# Fitting a minibinder to a hydrophobic surface on a Kosakonia DUF3806 protein

A mostly nonpolar helical surface poses a chemical problem: it offers few charges to steer a partner, and its side chains range from small methyl groups to broad aromatic rings. Such a site was addressed here with an 89-residue minibinder. The target was a DUF3806 domain-containing protein from Kosakonia, and the sequence used may be one domain of it.

Target sequence: MSIHRRALGKGPYYVALLAWLTFTPAHVALAALQLSHYDKLETVESITADKAVTAQLKKLLGNQYDNFIANFDVYGEPHLTSAGGLFVSGWMQHLAQENASAFVIYPDGRLSAAWILPDSSAVNYRTNHPDDGMDKDIKQWASQLDGKTLPDMAPQASNKPGA

Starting binder: SNKEIHEMIKELFKEIKEATNNEKLQEVLQKLIELVEENMDESVEELLEKAIELLDKEIEETEDENDRYALEVLREEVQEPLDIVKALN

Here is the predicted structure of the unmutated complex.
């Protein structure tokens, strides 16, 4: 019986190539977003339909994506953040204090998202960069929501063992 | 196979080109697609090295910081399989 050394040597190569083919398109497309194009009311609506943005929001939010995205019936004024991201907000028509969402996205893939629902006093918050603490533009947005409580998310400090 | 990986690389570049609305990235990806078509008989390593050379030239010539960043991300994505292929050889 001969051992097929060449086949074993190629297996990890094909697995790596397959992973590369699967994940690369969304990563590059997100990096290529020209966020300054979306900083106006007349353009911002298209960003929640963008394939790369949608993929990142679904990855971050999982089973909460539908609750989050359903709030984008009416869009608020977007803006570029001081760190070069794009802030986007929206709400269900006539329900801006009950069904509202916001997110900040960066070309490097950083994403933070927040949403409220009428059955909770909590602002729901998810981020893929939690060491940075809560996004300040989302914090500012949430401060305008009556009767809603922000989660406590301070920037990650070194968590040393206590005595 | 002889050309299977070359076709997969070409299809990847087409997929990225279709996924973005960034015109500079689309332009460079079209050049990369043509590069693959012109180099179907080269090794995957030689093809990827030429792709990196093309991307390095485009990055150097690109003034817009957002466009340059997108090209740099694409370059790093192409570098990854090149590193793998070199490790196998």
């Amino acid at each position: 019986m001969s051992i097929h050394r060449r086949a074993l040597g190629k297996g990890p190569y094909y697995v790596a190539l397959l992973a590369w083919l699967t994940f690369t398109p969304a990563h590059v497309a997100l990096a290529a977003l020209q966020l300054s194009h979306y900083d106006k009311l007349e353009t911002v609506e298209s960003i929640t339909a963008d394939k790369a943005v949608t993929a990142q929001l679904k990855k971050l939010l999982g089973n909460q994506y539908d609750n989050f995205i359903a709030n984008f019936d009416v869009y608020g004024e977007p803006h570029l953040t001081s760190a070069g991201g794009l802030f986007v907000s929206g709400w269900m028509q006539h329900l801006a204090q009950e069904n509202a969402s916001a997110f900040v996205i960066y070309p490097d893939g950083r994403l933070s998202a927040a949403w409220i629902l009428p059955d909770s006093s909590a602002v729901n918050y998810r981020t893929n960069h939690p060491d940075d603490g809560m996004d300040k533009d989302i914090k500012q947005w949430a401060s305008q929501l009556d009767g809603k409580t922000l989660p406590d998310m301070a920037p990650q400090a070194s968590n040393k063992p206590g005595a | 196979s002889n050309k299977e990986i070359h076709e997969m690389i070409k299809e990847l570049f087409k997929e990225i080109k279709e996924a973005t609305n960034n015109e500079k990235l689309q332009e460079v990806l079209q050049k990369l697609i043509e590069l693959v078509e012109e180099n179907m008989d080269e090794s995957v390593e030689e093809l990827l090295e030429k792709a990196i050379e093309l991307l390095d030239k485009e990055i150097e010539e690109t003034e817009d910081e957002n466009d340059r960043y997108a090209l740099e991300v694409l370059r790093e994505e192409v570098q990854e399989p090149l590193d793998i292929v070199k490790a196998l050889n």

All structures and binding outcomes were computed, not measured. Each variant was compared with the parent sequence, meaning the best design up to that point. Substitutions always refer to the binder.

## 1. p.Ser1Tyr + p.Glu15Lys + p.Thr20Asn + p.Val85Ala

Computationally, this variant bound less well than the parent sequence, which was kept. Glu15 in helix 1 had rested on target Pro25, and Val85 in helix 4 on target Tyr13. Of the loop residues, Thr20 had grazed target Ala32 and Ser1 had no steady partner. Shortening Val85 may have cost nonpolar contact, but the variant had no reliable pose to inspect.

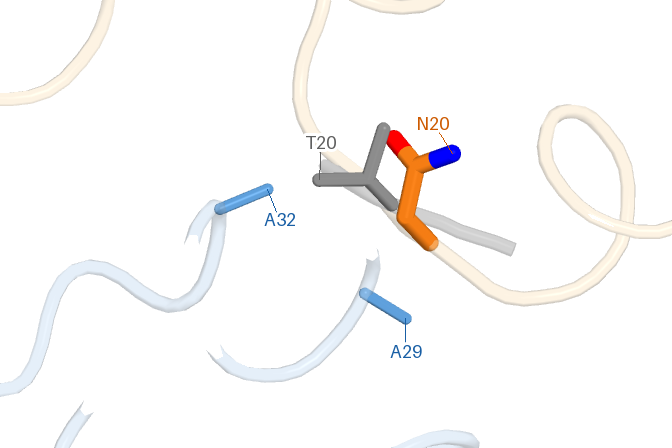
Close-up of p.Thr20Asn with target Ala29 and Ala32, showing the old side chain in gray, the new one in orange and target residues in blue. Each close-up shows one of several predicted models, with close polar atoms joined by dashes; the text follows the consensus of the predictions, so the two can differ.

## 2. p.Glu4Asp + p.Ala19Leu

Of the parent sequence and this variant, the better predicted binder was the variant, and both helix 1 substitutions were carried forward. Position 4 made no steady target contact in either form. Ala19 had scarcely reached target Ala29, whereas Leu19 packed against target Pro25, Ala29 and Lys51. The longer hydrocarbon probably filled open space, although it was not tested alone.

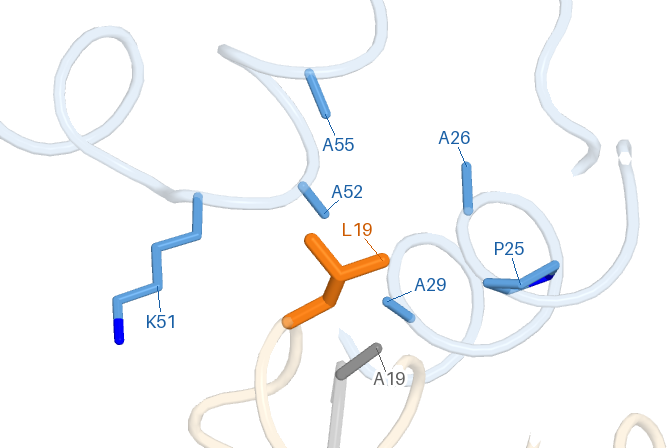
p.Ala19Leu among target Pro25, Ala26, Ala29, Lys51, Ala52 and Ala55.

## 3. p.Glu18Thr + p.Glu77Asp + p.Ile84Leu

These substitutions gave roughly equal predicted affinity, so the parent sequence stayed. Position 18 still only brushed target Lys51. In helix 4, the shorter Asp77 kept hydrogen bonds to target Trp20 and His27 but lost the bond to Thr24 and the contact with Val28. Leu84 retained target Tyr13 and gave up Ala16. Together, these losses appeared tolerable.

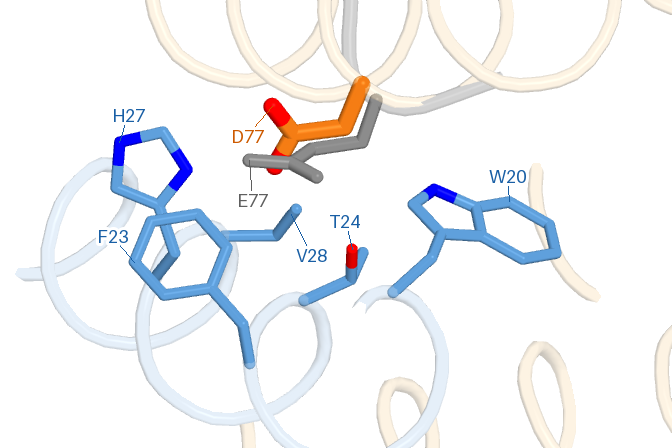
p.Glu77Asp with target Trp20, Thr24, His27 and Val28.

## 4. p.Leu74Glu + p.Glu77Asp + p.Glu80Gln

This helix 4 combination greatly destabilized the modelled complex and was dropped. Leu74 had covered target Val28, which Glu74 hardly touched, and binder Leu25 lost that contact too. Asp77 bonded to target Trp20 and Thr24 but no longer His27, while Gln80 lost a marginal contact with Trp20. Since Asp77 had been tolerated in variant 3, the new charge beside nonpolar target Val28 was the likelier cause.

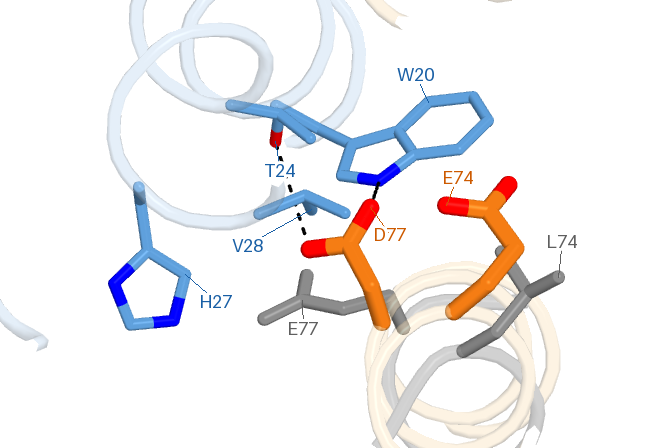
p.Glu77Asp + p.Leu74Glu with target Trp20, Thr24, His27 and Val28.

## 5. p.Leu12Arg + p.Asn22Ser + p.Val73Ala

The model suggested that these substitutions hindered recognition, and none was kept. Arg12 in helix 1 preserved much of leucine's packing and added hydrogen bonds to the backbone of target Trp20 and Phe23. However, Ser22 in the loop drew back from target Ala32, and Ala73 in helix 4 lost valine's close fit against target His27, Val28 and Ala31. The new bonds perhaps could not offset thinner packing and a charge in nonpolar surroundings.

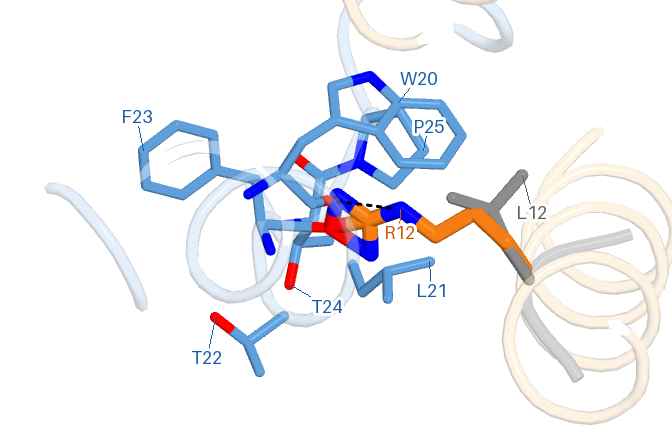
p.Leu12Arg with target Trp20, Leu21, Phe23, Thr24 and Pro25.

## 6. p.Ile9Tyr + p.Leu25Val + p.Leu74Trp

With these substitutions, the predicted hold on the target loosened sharply, and the parent sequence stayed. Ile9 in helix 1 had packed against target Trp20, while Leu25 in helix 2 and Leu74 had shared target Val28. Two large rings may have crowded this face, but no dependable pose emerged to confirm it.

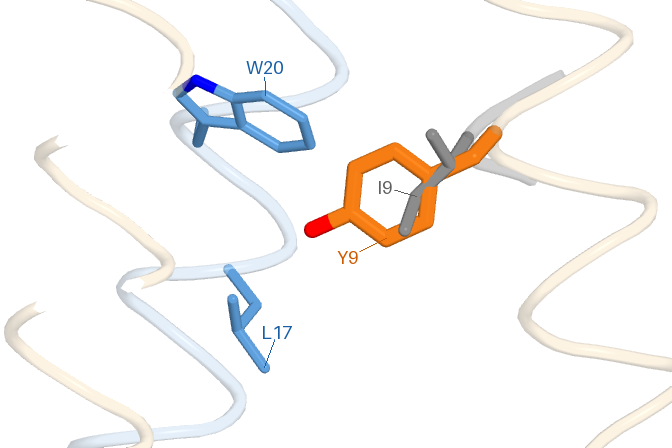
p.Ile9Tyr, laid onto the parent's pose, with target Leu17 and Trp20.

## 7. p.Glu77Tyr

Computationally, this variant bound better than the parent sequence and replaced it. Tyr77 kept the backbone hydrogen bond with target Trp20 and traded glutamate's bonds to Thr24 and His27 for packing against both, still contacting Val28. A neutral ring apparently suited this patch better than a carboxylate. Elsewhere, binder Leu19 gained a backbone-to-backbone hydrogen bond with target Ala52, and binder Asn21 bonded to the backbone of target Lys51.

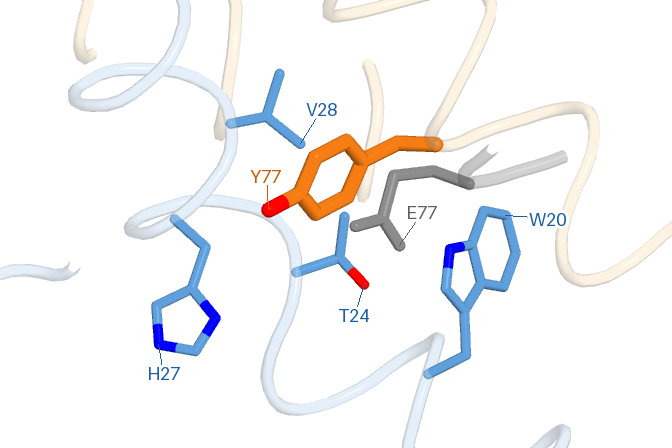
p.Glu77Tyr with target Trp20, Thr24, His27 and Val28.

## 8. p.Leu12Asn + p.Leu25Phe + p.Val73Thr

Between this variant and the parent sequence, the prediction favored the variant, so all three substitutions were carried forward. Asn12 gave up broad packing but kept target Pro25 and bonded to the backbone of target Leu21. Phe25 reached target Ala32, which leucine had only skimmed. Thr73, shaped like valine, stayed on target Ala31 and Ala32. The neutral hydrogen bond and the ring's longer reach were both plausible contributors.

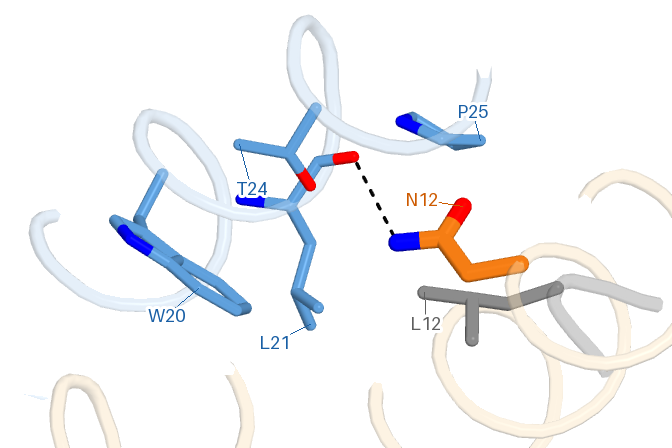
p.Leu12Asn with target Trp20, Leu21, Thr24 and Pro25.

## 9. p.Glu18Arg

This helix 1 substitution gave a large loss of predicted affinity and was not kept. Glu18 had only grazed target Lys51, but Arg18 brought a like charge close to it. The pose shifted, and binder Asn21 lost its bond and packing with that lysine. Repulsion in this arrangement was a plausible cause.

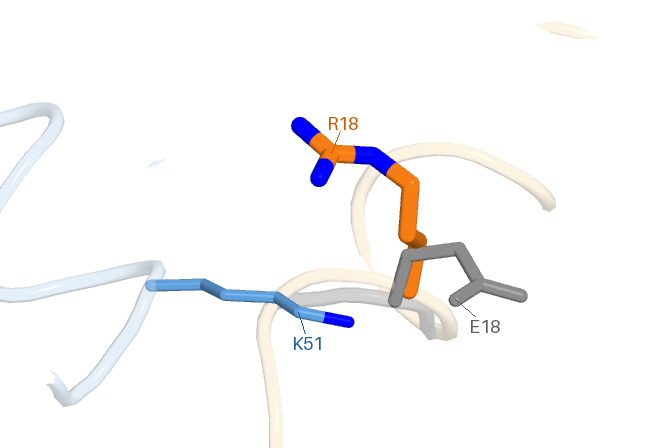
p.Glu18Arg with target Lys51, the old binder laid onto the new pose.

## 10. p.Glu18Arg + p.Leu74Met + p.Glu80Val + p.Pro81Gly

This combination stabilized the modelled complex and became the parent sequence. Arg18 now barely reached target Lys51, so the charge conflict seemed to depend on context. Met74, like leucine before it, lay only lightly on target Val28. Val80 replaced a hydrogen bond to target Trp20 with packing, and Gly81 largely gave up proline's contact with that ring. Binder Leu48 in helix 3 and Ile84 also met target Trp20, suggesting a better nonpolar enclosure.

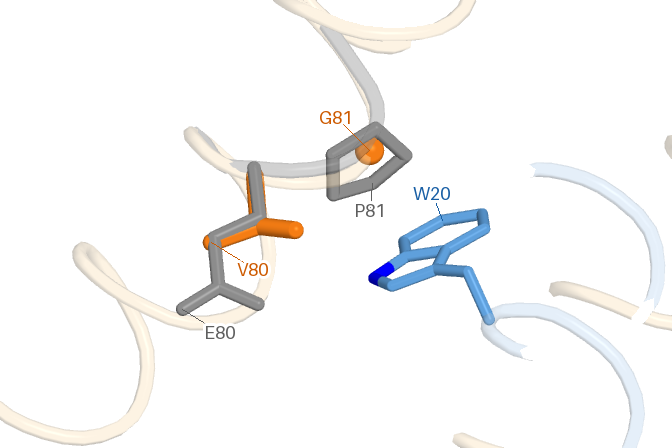
p.Pro81Gly + p.Glu80Val with target Trp20, the old binder laid onto the new pose.

## 11. p.Ile16Phe + p.Arg18Pro

The model suggested that this pair severely hindered recognition, and it was discarded. Ile16 had fitted against target Pro25, Val28 and Ala29; Phe16 exchanged Ala29 for Thr24. Pro18 had no steady target contact, and binder Asn12 and Glu15 both lost target Pro25. The bulky ring, proline's tendency to disrupt helices, or both could have unsettled helix 1.

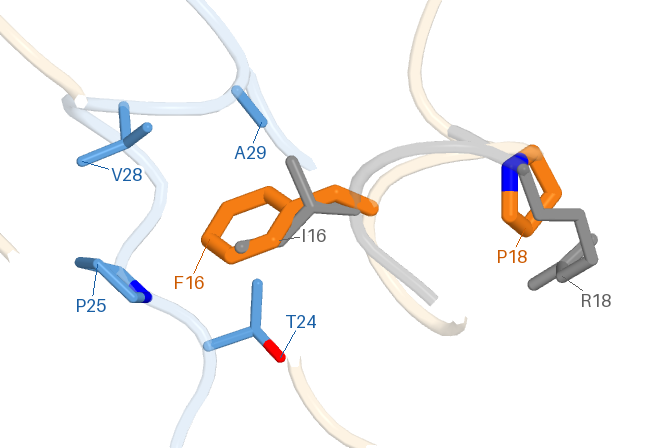
p.Ile16Phe + p.Arg18Pro with target Thr24, Pro25, Val28 and Ala29, the old binder laid onto the new pose.

## 12. p.Glu15Met + p.Glu65Trp

With this pair, the computed hold loosened greatly, so the parent sequence remained. Met15 rested on target Pro25 as glutamate had. In helix 4, Glu65 had brushed target Gln34, whereas Trp65 packed against target Gly84 and Pro107. The pose shifted, and binder Leu19 and Asn21 lost their bonds to target Ala52 and Lys51. The new contacts may have pulled the binder out of register.

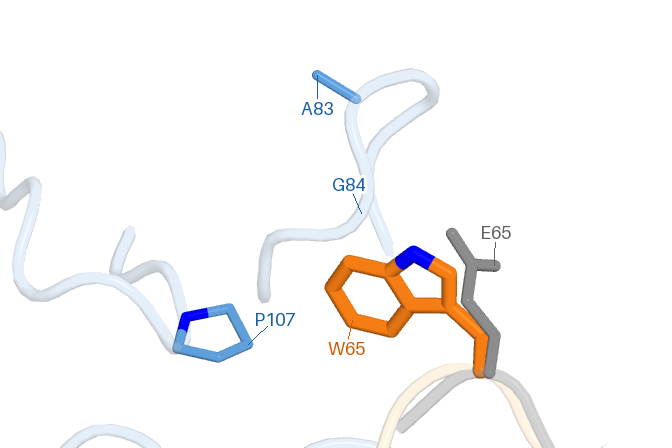
p.Glu65Trp with target Ala83, Gly84 and Pro107, the old binder laid onto the new pose.

## 13. p.Ile16Trp

Computationally, this variant bound far less well than the parent sequence and was dropped. Trp16 kept target Pro25 and Val28 but lost Ala29, and the bonds to target Ala52 and Lys51 again disappeared. This lone substitution, consistent with variant 11, suggested that position 16 had too little room for an aromatic ring.

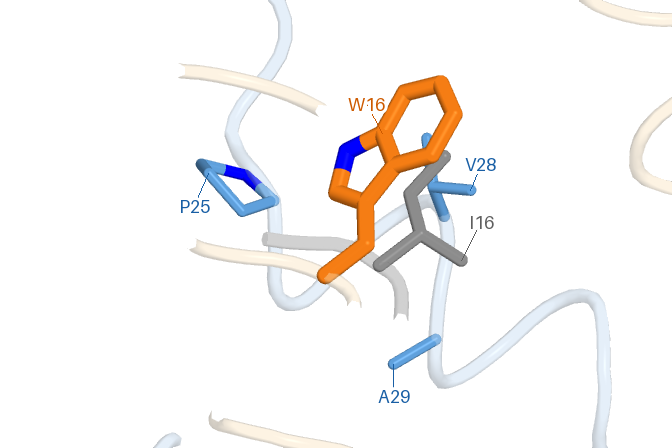
p.Ile16Trp with target Pro25, Val28 and Ala29.

## 14. p.Met8Trp + p.Gly81Tyr + p.Leu88Tyr

Of the two designs, the parent sequence was by far the better predicted binder and was retained. Met8 in helix 1 had contacted target Leu21, and Gly81 had lain close to target Trp20. Leu88, near the end of helix 4, had packed among target Lys10, Tyr13, Tyr14 and Leu17. Three added rings may have overfilled the interface, though the variant could not be placed with confidence.

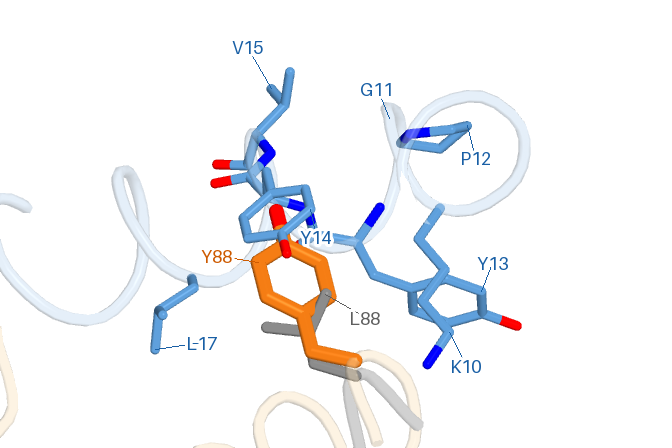
p.Leu88Tyr, laid onto the parent's pose, with target Lys10, Tyr13, Tyr14 and Leu17.

## 15. p.Met8Phe + p.Asn21Tyr + p.Ala87Met + p.Leu88Trp

These substitutions gave a loss of predicted affinity, and none was kept. Phe8, Met87 and Trp88 packed against the same target residues as their predecessors, but position 88 lost its backbone hydrogen bond with target Lys10. In the loop, Tyr21 lost asparagine's bond to target Lys51 and only skimmed Ser46, Ala49 and Asp50. The extra bulk apparently did not repay the lost bonds.

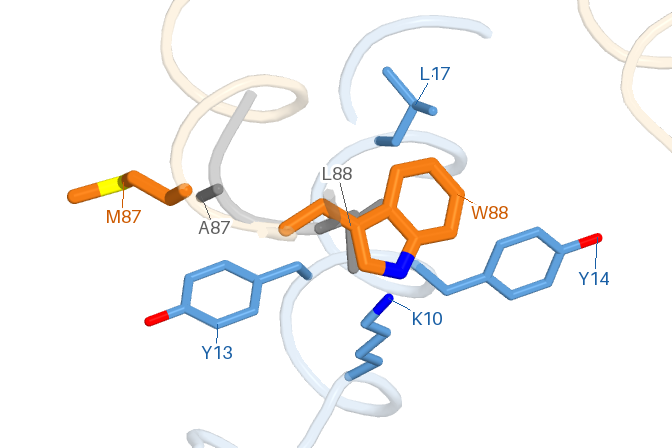
p.Leu88Trp + p.Ala87Met with target Lys10, Tyr13, Tyr14 and Leu17.

## 16. p.Arg18Glu

This reversion left the modelled complex about as stable, so Arg18 stayed. Either side chain only grazed target Lys51. The gain in variant 10 therefore probably came from its helix 4 substitutions.

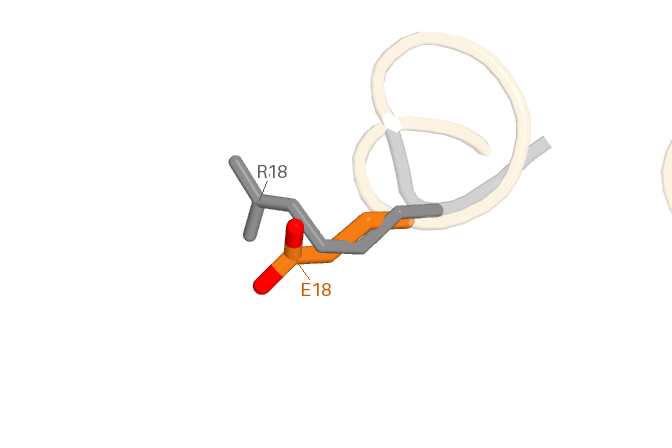
p.Arg18Glu, with no target residue near enough to be drawn.

## 17. p.Ala70Met + p.Tyr77Met + p.Gly81Phe + p.Ile84Trp

The model suggested that these helix 4 substitutions badly hindered recognition, and they were discarded. Ala70 had sat against target Ala32, while Tyr77, Gly81 and Ile84 had flanked target Trp20. Removing the tyrosine ring while enlarging three other positions may have spoiled the fit, but no trustworthy pose showed how.

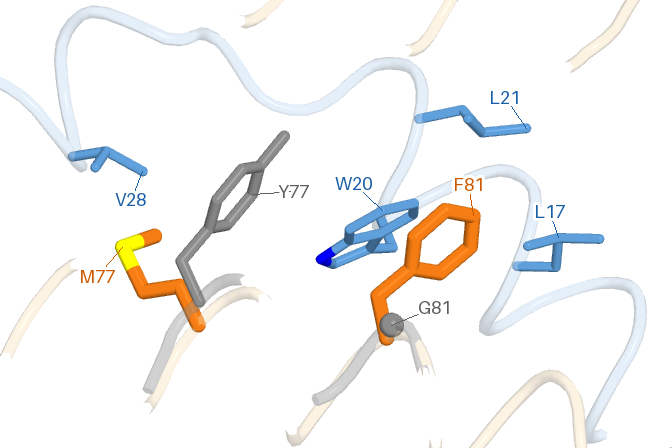
p.Tyr77Met + p.Gly81Phe, laid onto the parent's pose, with target Leu17, Trp20, Leu21 and Val28.

## 18. p.Leu19Val + p.Phe25Tyr + p.Tyr77Trp

With these substitutions, the predicted hold loosened markedly, and the parent sequence was kept. Val19 retained the backbone bond with target Ala52 but left Ala26 and Ala29 for Ala52 and Ala55. Tyr25 traded packing on target Ala32 for a bond to the Val28 backbone. Trp77 extended onto target Pro25, which binder Asn12, Glu15 and Ile16 all lost. The larger ring may have displaced helix 1, although it was not tested alone.

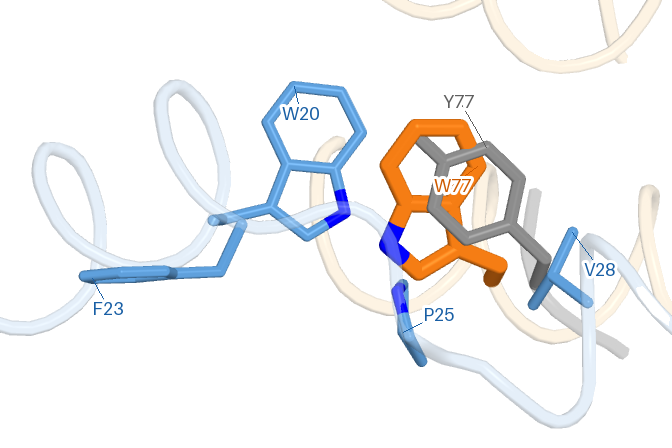
p.Tyr77Trp with target Trp20, Phe23, Pro25 and Val28.

## Final design and what the target favored

Variant 10 was the best overall. It had a confidently modelled interface and was predicted to bind far better than the starting design. It carried p.Glu4Asp + p.Leu12Asn + p.Glu18Arg + p.Ala19Leu + p.Leu25Phe + p.Val73Thr + p.Leu74Met + p.Glu77Tyr + p.Glu80Val + p.Pro81Gly.

Final binder: SNKDIHEMIKENFKEIKRLTNNEKFQEVLQKLIELVEENMDESVEELLEKAIELLDKEIEETEDENDRYALETMREYVQVGLDIVKALN

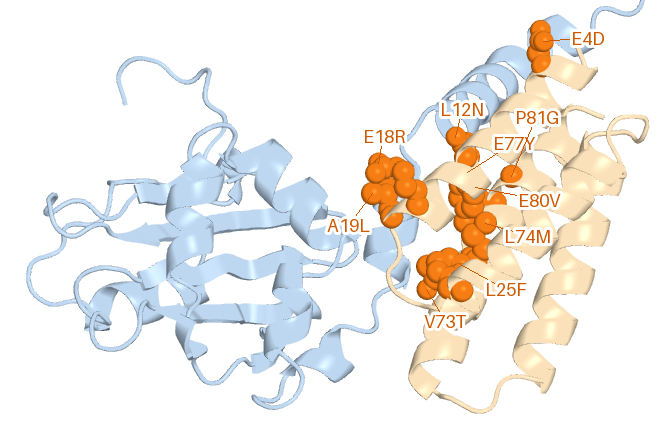
The whole final complex, with the target in pale blue, the binder in pale orange and side chains that differ from the start as orange spheres.

The predictions favored close, largely uncharged packing along the target's helical surface. Target Trp20 was enclosed by binder Ile9, Leu48, Tyr77, Val80 and Ile84, with tyrosine at 77 the only gain isolated by a single substitution. Aliphatic Ile16 and Leu19 covered the target stretch from Pro25 to Ala29. Binder Phe25, Tyr69, Ala70 and Thr73 gathered around target Ala32, while Leu88 fitted among target Lys10, Tyr13, Tyr14 and Leu17.

The favored polar contacts were neutral bonds to target backbone: binder Asn12 to Leu21, Asn21 to Lys51, and the main chain of Leu19 to Ala52. Losing the latter two accompanied several large predicted declines.

The predictions disfavored an aromatic ring at binder position 16 and, in one context only, a positive charge close to target Lys51. Evidence from combined substitutions also argued against a carboxylate beside target Val28, large rings at positions 8, 81 and 88, and bulk that reached new surface while displacing existing contacts.